This site on a Bacillaceae N-acetyltransferase domain-containing protein posed a problem of mixed chemistry. Its aromatic and aliphatic side chains lay among lysines, arginines and a few acids, so a binder had to cover greasy surface while accommodating charge. All structures and binding outcomes here were computed, and none was tested by experiment.

Target: MNLIKRSSLKEMNPSQLELVLAWRNQFFVRSVMYQDEEITFEQHHKWFAGIQADHTKQVKVFYFDDQPMGVVQISLDEQNKRAEWGFYIGEPQAPRGIGKLMGYLAIEYIFQQLSVRKLCAEVLSINAKSVHYHKKLGFQVEGNLKGHILKENQSVDVILMSLFPKDWNEKRVDILKQIEGRII

Starting minibinder: LAGLTKEERRALKKRLRELQEIYWNLMKASKPGSDASKKYWAYFKRNVQMLAAVLDASDDDDDY

Backbone model:
């Protein structure tokens, strides 16, 4: 019954390549990425092979009730003990609001297991949902990259957001209460 | 915004997301740099601002 116990993060395996590709190519996922064109299977396979060959990169699949729901990608700068993350809920039938559960599990893993002192995110300004989501998890805006990318000759800003273990330790208590008070 | 029920906010979010995709596709179908392309991009950006406002007015976890 505990939502945390009904969920997990596991290494992405090769059998999930087609599933994750289908998720990544959904409009509401791809349109808020740096590259918004559909990704081919060849490109996707090369991306996965690159992750497997690079010990500073990890890709996890988020499960709820043993069903794959989303993806979390983590990049480590080991010298600076800093991580960057990216994520999305891919399953169209995912229970509403489980992204908070995914975020809680991923941030706990990043800070508890990876010895990270700073977690960073780059969020396209047009991704209102992700900006809101990061703020609710306790991230702070630390910069704005004006006109950083082009989409069909239109400039898009990129928002730099960060989270530190000290601030997460305070925020996580409230988020855990919100998760525990919820019934799915 | 603050006067909307939870159901009304969900319906509004759904409609804004539908319009977001429509305006994006209209922008992409337009000649780059044309008045039409700029118009649909302006509509898309305004739609993003409205969605952000709806999200900020809501304590719902439903959005992610």
């Amino acid at each position: 019954m505990n939502l945390i116990k009904r969920s997990s993060l596991k290494e992405m395996n090769p059998s999930q390549l087609e599933l994750v590709l289908a998720w990544r190519n959904q409009f509401f996922v791809r349109s808020v990425m740096y590259q918004d064109e559909e990704i081919t299977f060849e490109q996707h396979h090369k991306w996965f092979a690159g992750i497997q060959a690079d010990h500073t990169k990890q890709v996890k699949v988020f499960y709820f009730d043993d069903q794959p729901m989303g993806v979390v990608q983590i990049s480590l700068d080991e010298q600076n003990k800093r991580a960057e993350w990216g994520f999305y809920i891919g399953e169209p039938q995912a229970p509403r609001g489980i992204g908070k559960l995914m975020g809680y599990l991923a941030i706990e893993y990043i800070f508890q297991q990876l010895s990270v002192r700073k977690l960073c995110a780059e969020v396209l300004s047009i991704n209102a949902k992700s900006v809101h989501y990061h703020k609710k998890l306790g991230f702070q805006v630390e910069g704005n990259l004006k006109g950083h990318i082009l989409k069909e000759n239109q400039s898009v800003d990129v928002i730099l957001m960060s989270l530190f273990p000290k601030d997460w330790n305070e925020k996580r208590v409230d988020i855990l209460k919100q998760i525990e008070g919820r019934i799915i | 915004l603050a006067g909307l029920t939870k159901e009304e906010r969900r319906a509004l979010k759904k409609r804004l997301r539908e319009l977001q995709e429509i305006y994006w596709n209209l922008m992409k179908a337009s000649k780059p740099g044309s008045d039409a392309s700029k118009k649909y991009w302006a509509y898309f950006k305004r739609n993003v601002q409205m969605l952000a406002a709806v999200l900020d007015a809501s304590d719902d976890d439903d959005d992610y």

The binder had two helices and an acidic tail ending in tyrosine. Each candidate was built on and compared with the best design so far, called the template. Substitutions always refer to the binder.

## Candidate 1

Q20→E/V48→A/A52→V/D61→N was predicted to impair binding severely. No reliable pose emerged, so only the old contacts offered clues. In helix 2, V48 had rested against target I126, which alanine would reach less well. In the tail, D61 had formed salt bridges with target K100 and R182, which neutral asparagine cannot do. Either change might have contributed.

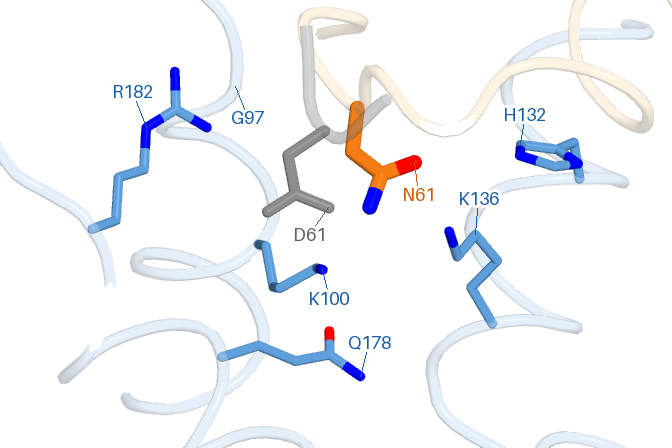
D61→N, laid onto the template's pose near target K100 and R182, with the old side chain gray, the new one orange and target residues blue. In every panel, a dashed line is a polar contact in that particular model; the text counts only contacts that most of the models share.

## Candidate 2

R17→E/W24→Y, both in helix 1, was predicted to improve binding. R17 had placed a positive charge near target K129, whereas glutamate formed a salt bridge with it. Y24 kept tryptophan's packing against target F27, S31 and K151 and hydrogen-bonded to target D36. Both changes plausibly helped, although the tail lost some contact with target K100 and K129. This became the template.

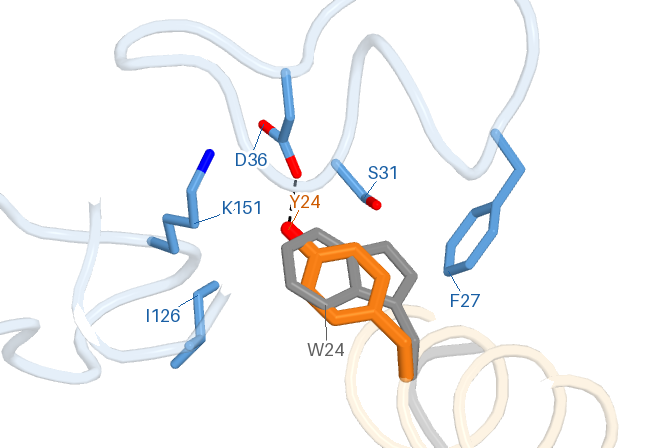
W24→Y beside target F27, S31, D36 and K151.

## Candidate 3

With Y24→F/D56→P, predicted binding was greatly impaired. Lacking a hydroxyl, F24 lost the hydrogen bond to target D36, and it no longer packed against target S31 or K151. P56 made a backbone hydrogen bond to target H132, but proline tends to distort helices and may have strained helix 2. New salt bridges from binder K28 did not compensate.

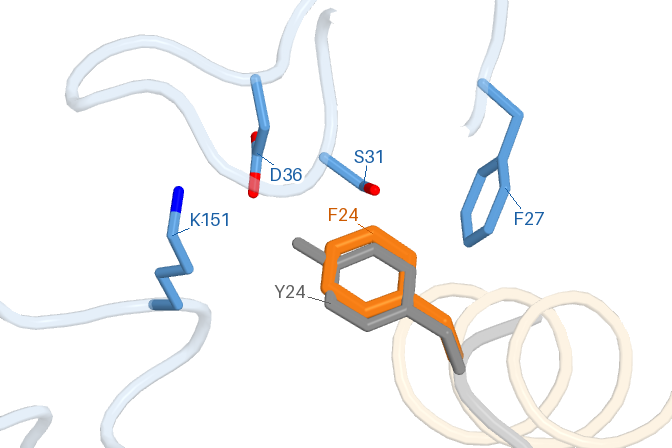
Y24→F with target F27, S31, D36 and K151.

## Candidate 4

R10→A/E21→K/W41→F/A52→M was predicted to impair binding. W41, in helix 2, had spanned target I126, Q154 and V156, while the smaller phenylalanine reached only Q154. That loss may have outweighed several apparent gains: A10 removed a like charge near target R96, K21 added packing against target F28, and M52 reached target A128 and V131.

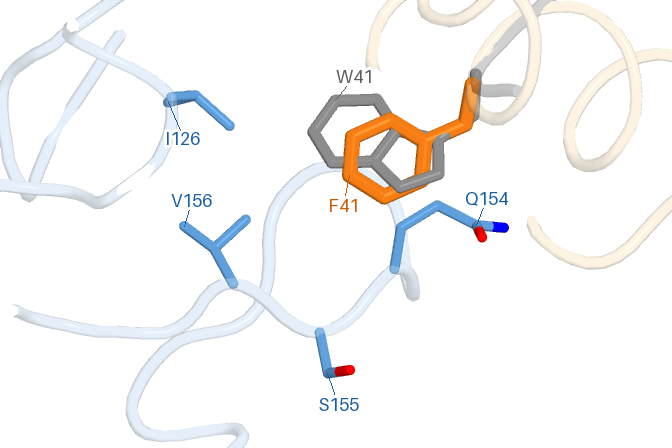
W41→F near target I126, Q154 and V156.

## Candidate 5

Predicted binding improved with K13→I/G33→H. In the loop between the helices, glycine had only grazed target N153, and histidine supplied a ring that packed against it. Position 13 made no lasting target contact before or after, so any effect there was probably indirect. Elsewhere, binder D56 gained a hydrogen bond to target H132, while Y24 and Y64 each gave up some packing. Both substitutions entered the template.

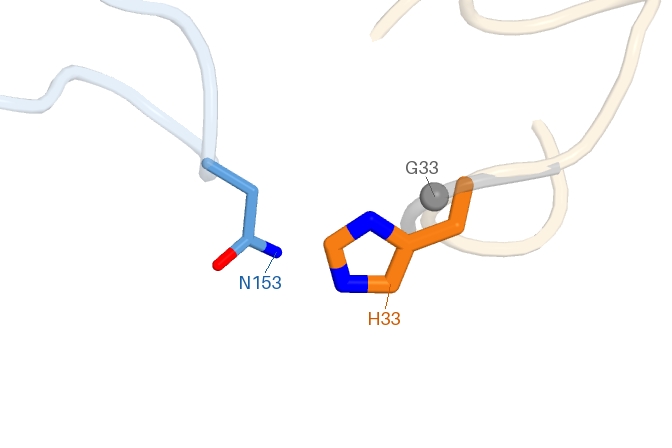
G33→H next to target N153.

## Candidate 6

K45→R/N47→A/D56→E/D63→W was predicted to improve binding. D63 had hardly engaged the target, whereas W63 lay against target K100, Y133, K136 and L137. A broad indole suits such a patch because lysine's carbon chain also offers nonpolar surface. Neighboring binder Y64 left target K129, regained target F87 and hydrogen-bonded to the backbone of target I89.

Positions 45 and 47 stayed off the interface, and E56 lost the hydrogen bond to target H132. W63 was thus the likeliest source of the gain, though it was not tested alone. All four substitutions were carried forward.

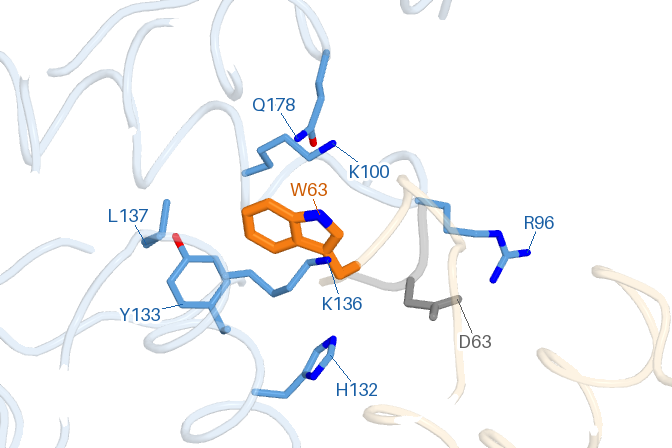
D63→W among target K100, Y133, K136 and L137.

## Candidate 7

F44→Q/L55→A/W63→F/Y64→W was predicted to impair binding drastically, leaving no dependable pose. In the template, F44 had covered target I126, and L55 had met target A128, K129 and H132. These positions became polar and small, respectively. The tail's rings were also resized, although Y64 had fitted against target F87, I89, G99 and Y133. With so much altered, no single cause could be assigned.

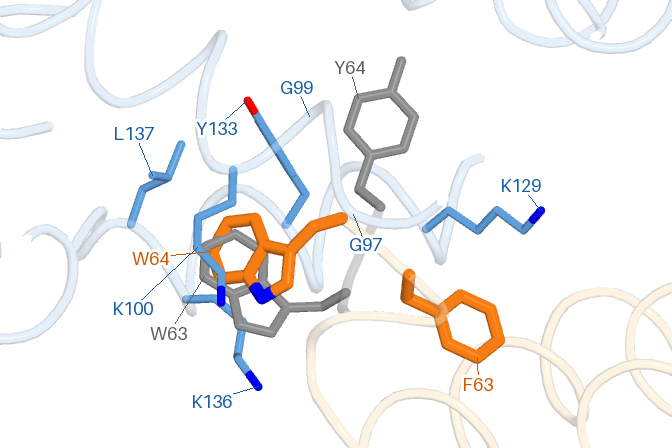
Y64→W and W63→F near target G99, K100, Y133 and L137.

## Candidate 8

For E21→G/K28→E/W41→Y/Y64→H, the prediction was impaired binding. The pose shifted. H64 lost tyrosine's packing and its hydrogen bonds to the target backbone at I89, I98 and G99, making only a backbone hydrogen bond to target K129. G21 largely lost target F27, as did binder Y24. E28 paired with target R30 and Y41 found new neighbors, but these contacts apparently could not replace those surrendered.

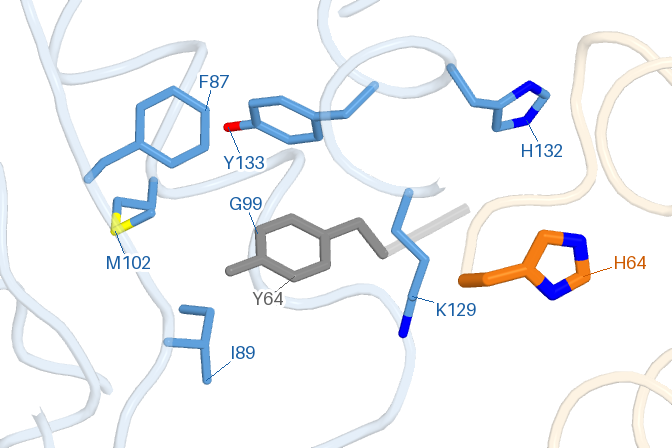
Y64→H with target F87, I89, G99, K129 and Y133.

## Candidate 9

K14→A/L16→I left predicted binding essentially unchanged. Neither helix 1 position held a consistent target contact with its old or new side chain, which probably explained the tolerance. Binder W41 picked up target I126 without evident benefit, and the template was retained.

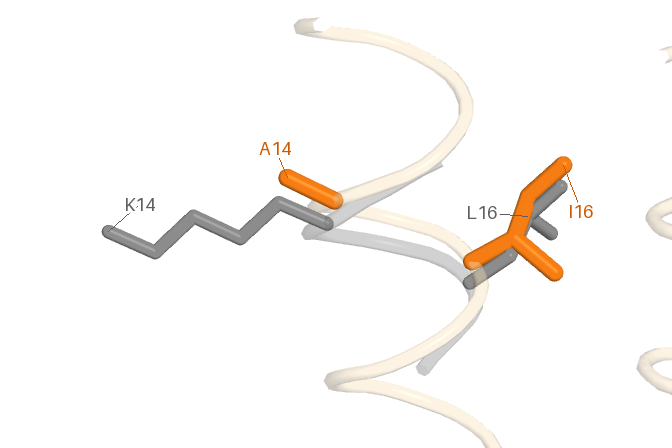
K14→A and L16→I, with no target residue close enough to draw.

## Candidate 10

R46→A/A53→E made little difference to predicted binding. These helix 2 substitutions made the binder more negative, but neither position engaged the target. Charge seemed to matter little here, away from any partner, and the pair was not kept.

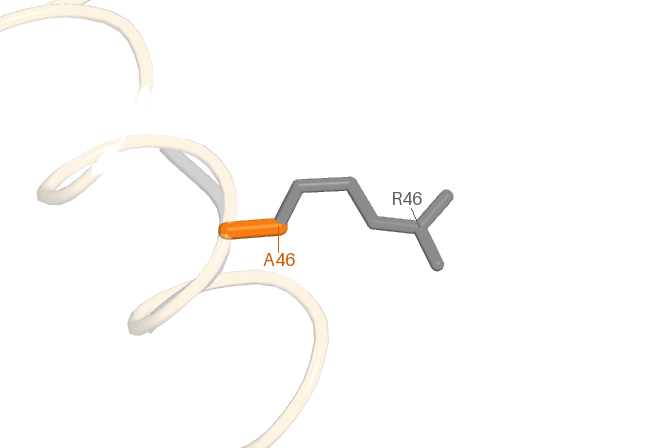
R46→A, with no target residue near enough to show.

## Candidate 11

Q20→R/V48→T/E56→Y/D61→E was predicted to impair binding. T48 still touched target I126 but brought a hydroxyl to a hydrophobic contact. E61 traded a backbone hydrogen bond to target K100 for packing against target Q178, and binder Y24 lost target K151. Yet R20 hydrogen-bonded to the backbone of target I126, and Y56 packed against target H132, so the contacts did not clearly explain the decline.

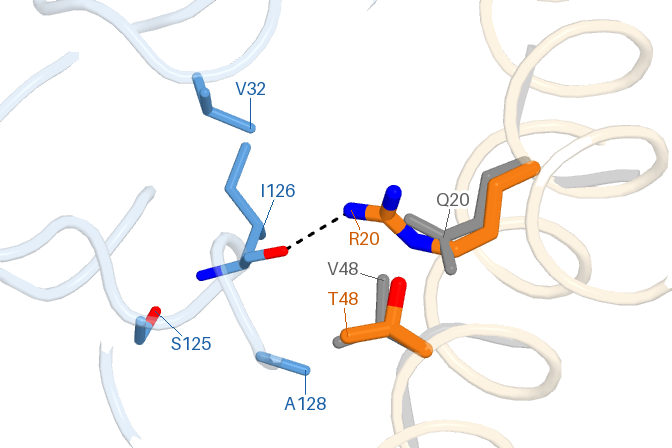
V48→T and Q20→R around target I126 and A128.

## Candidate 12

With K14→A/M50→Q, binding was predicted to stay about the same. Both positions remained clear of the target. Binder W41 gained target I126 while binder L55 lost target A128, with no apparent net effect, and the template stood.

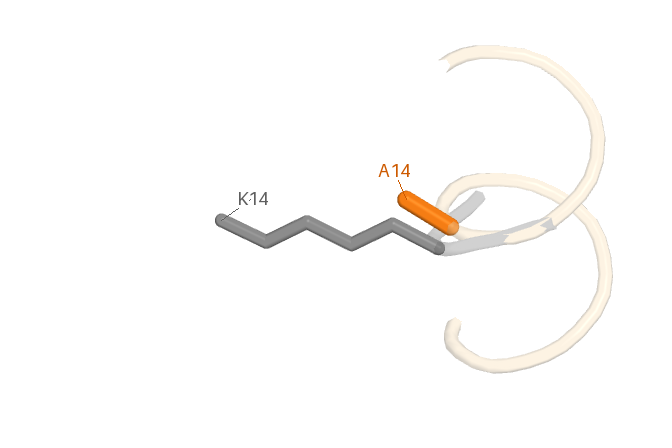
K14→A, with no target residue in drawing range.

## Candidate 13

K28→L/P32→M was predicted to impair binding sharply. No trustworthy pose was found. K28 had lain against target E152, an acid better matched by lysine than by leucine. P32 had scarcely touched target N153, but its rigid ring may have shaped the loop carrying binder H33.

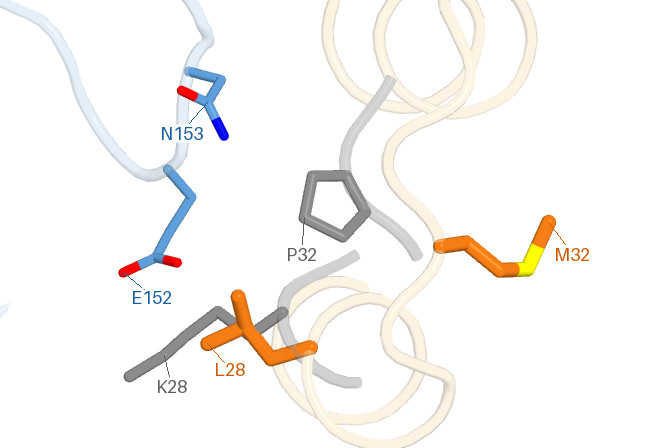
K28→L and P32→M, laid onto the template's pose near target E152 and N153.

## Candidate 14

R10→Y/E17→R impaired predicted binding. Y10 kept the packing against target R96 without arginine's like charge. R17, however, replaced the salt bridge to target K129 with a pairing of positive charges, despite packing against it and target F28. Together with candidate 2, this suggested a preference for an acid at 17, though neither comparison isolated it.

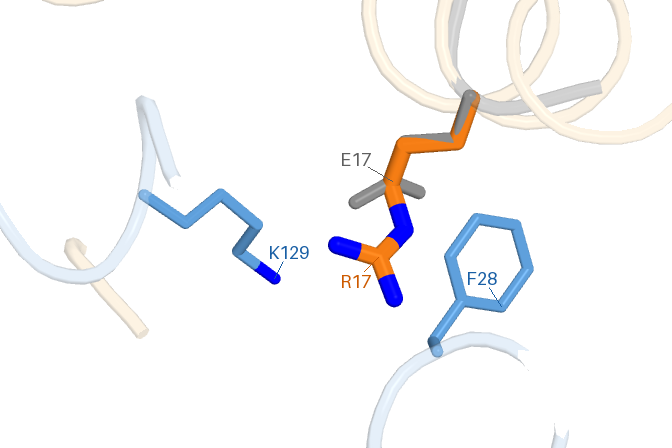
E17→R beside target F28 and K129.

## Candidate 15

M27→N/V48→S was predicted to impair binding. N27 exchanged methionine's packing against target E152 for a hydrogen bond to target Q154, and the small, polar S48 only brushed target I126 and A128. Alanine, threonine and serine at 48 had all appeared in poorer candidates, always with other substitutions, consistent with a need for valine's nonpolar bulk.

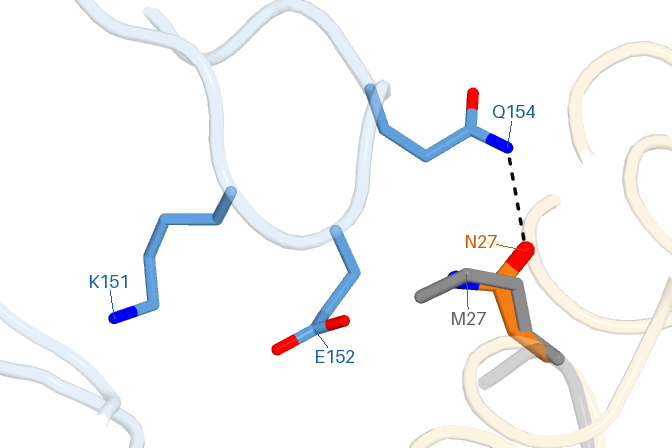
M27→N near target K151, E152 and Q154.

## What the predictions favored

Candidate 6 was the best design, with a confidently modelled interface and predicted binding far better than the start. It carried K13→I/R17→E/W24→Y/G33→H/K45→R/N47→A/D56→E/D63→W.

Final sequence: LAGLTKEERRALIKRLEELQEIYYNLMKASKPHSDASKKYWAYFRRAVQMLAAVLEASDDDDWY

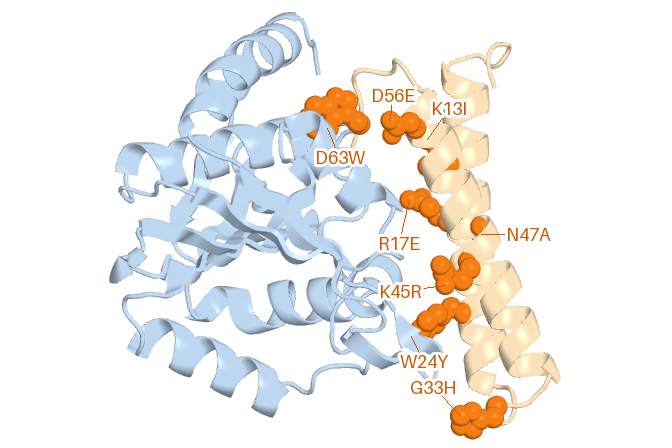
The final complex, with the target pale blue, the binder pale orange and side chains that differ from the start as orange spheres.

Because substitutions came in groups, preferences at single positions remained inferences. Along helix 1, the predictions favored an acid at 17 facing target K129, tyrosine at 24 to pack against target F27 and hydrogen-bond to target D36, and the long chains of M27 and K28 beside target E152. In the loop, they favored histidine at 33 against target N153.

Helix 2 did best with nonpolar bulk: W41 on target Q154 and V156, F44 and V48 on target I126, and L55 on target A128, K129 and H132. The favored tail kept D62 paired with target R182, set W63 against target K100, Y133, K136 and L137, and used Y64 both to pack and to hydrogen-bond with the target backbone.

The predictions argued against shrinking the nonpolar contacts or making them polar, replacing Y24 or Y64, placing a positive charge at 17, introducing proline into helix 2 or removing it from the loop. Changes at binder positions 14, 16, 46, 50 and 53, away from the target, were tolerated but brought no predicted gain.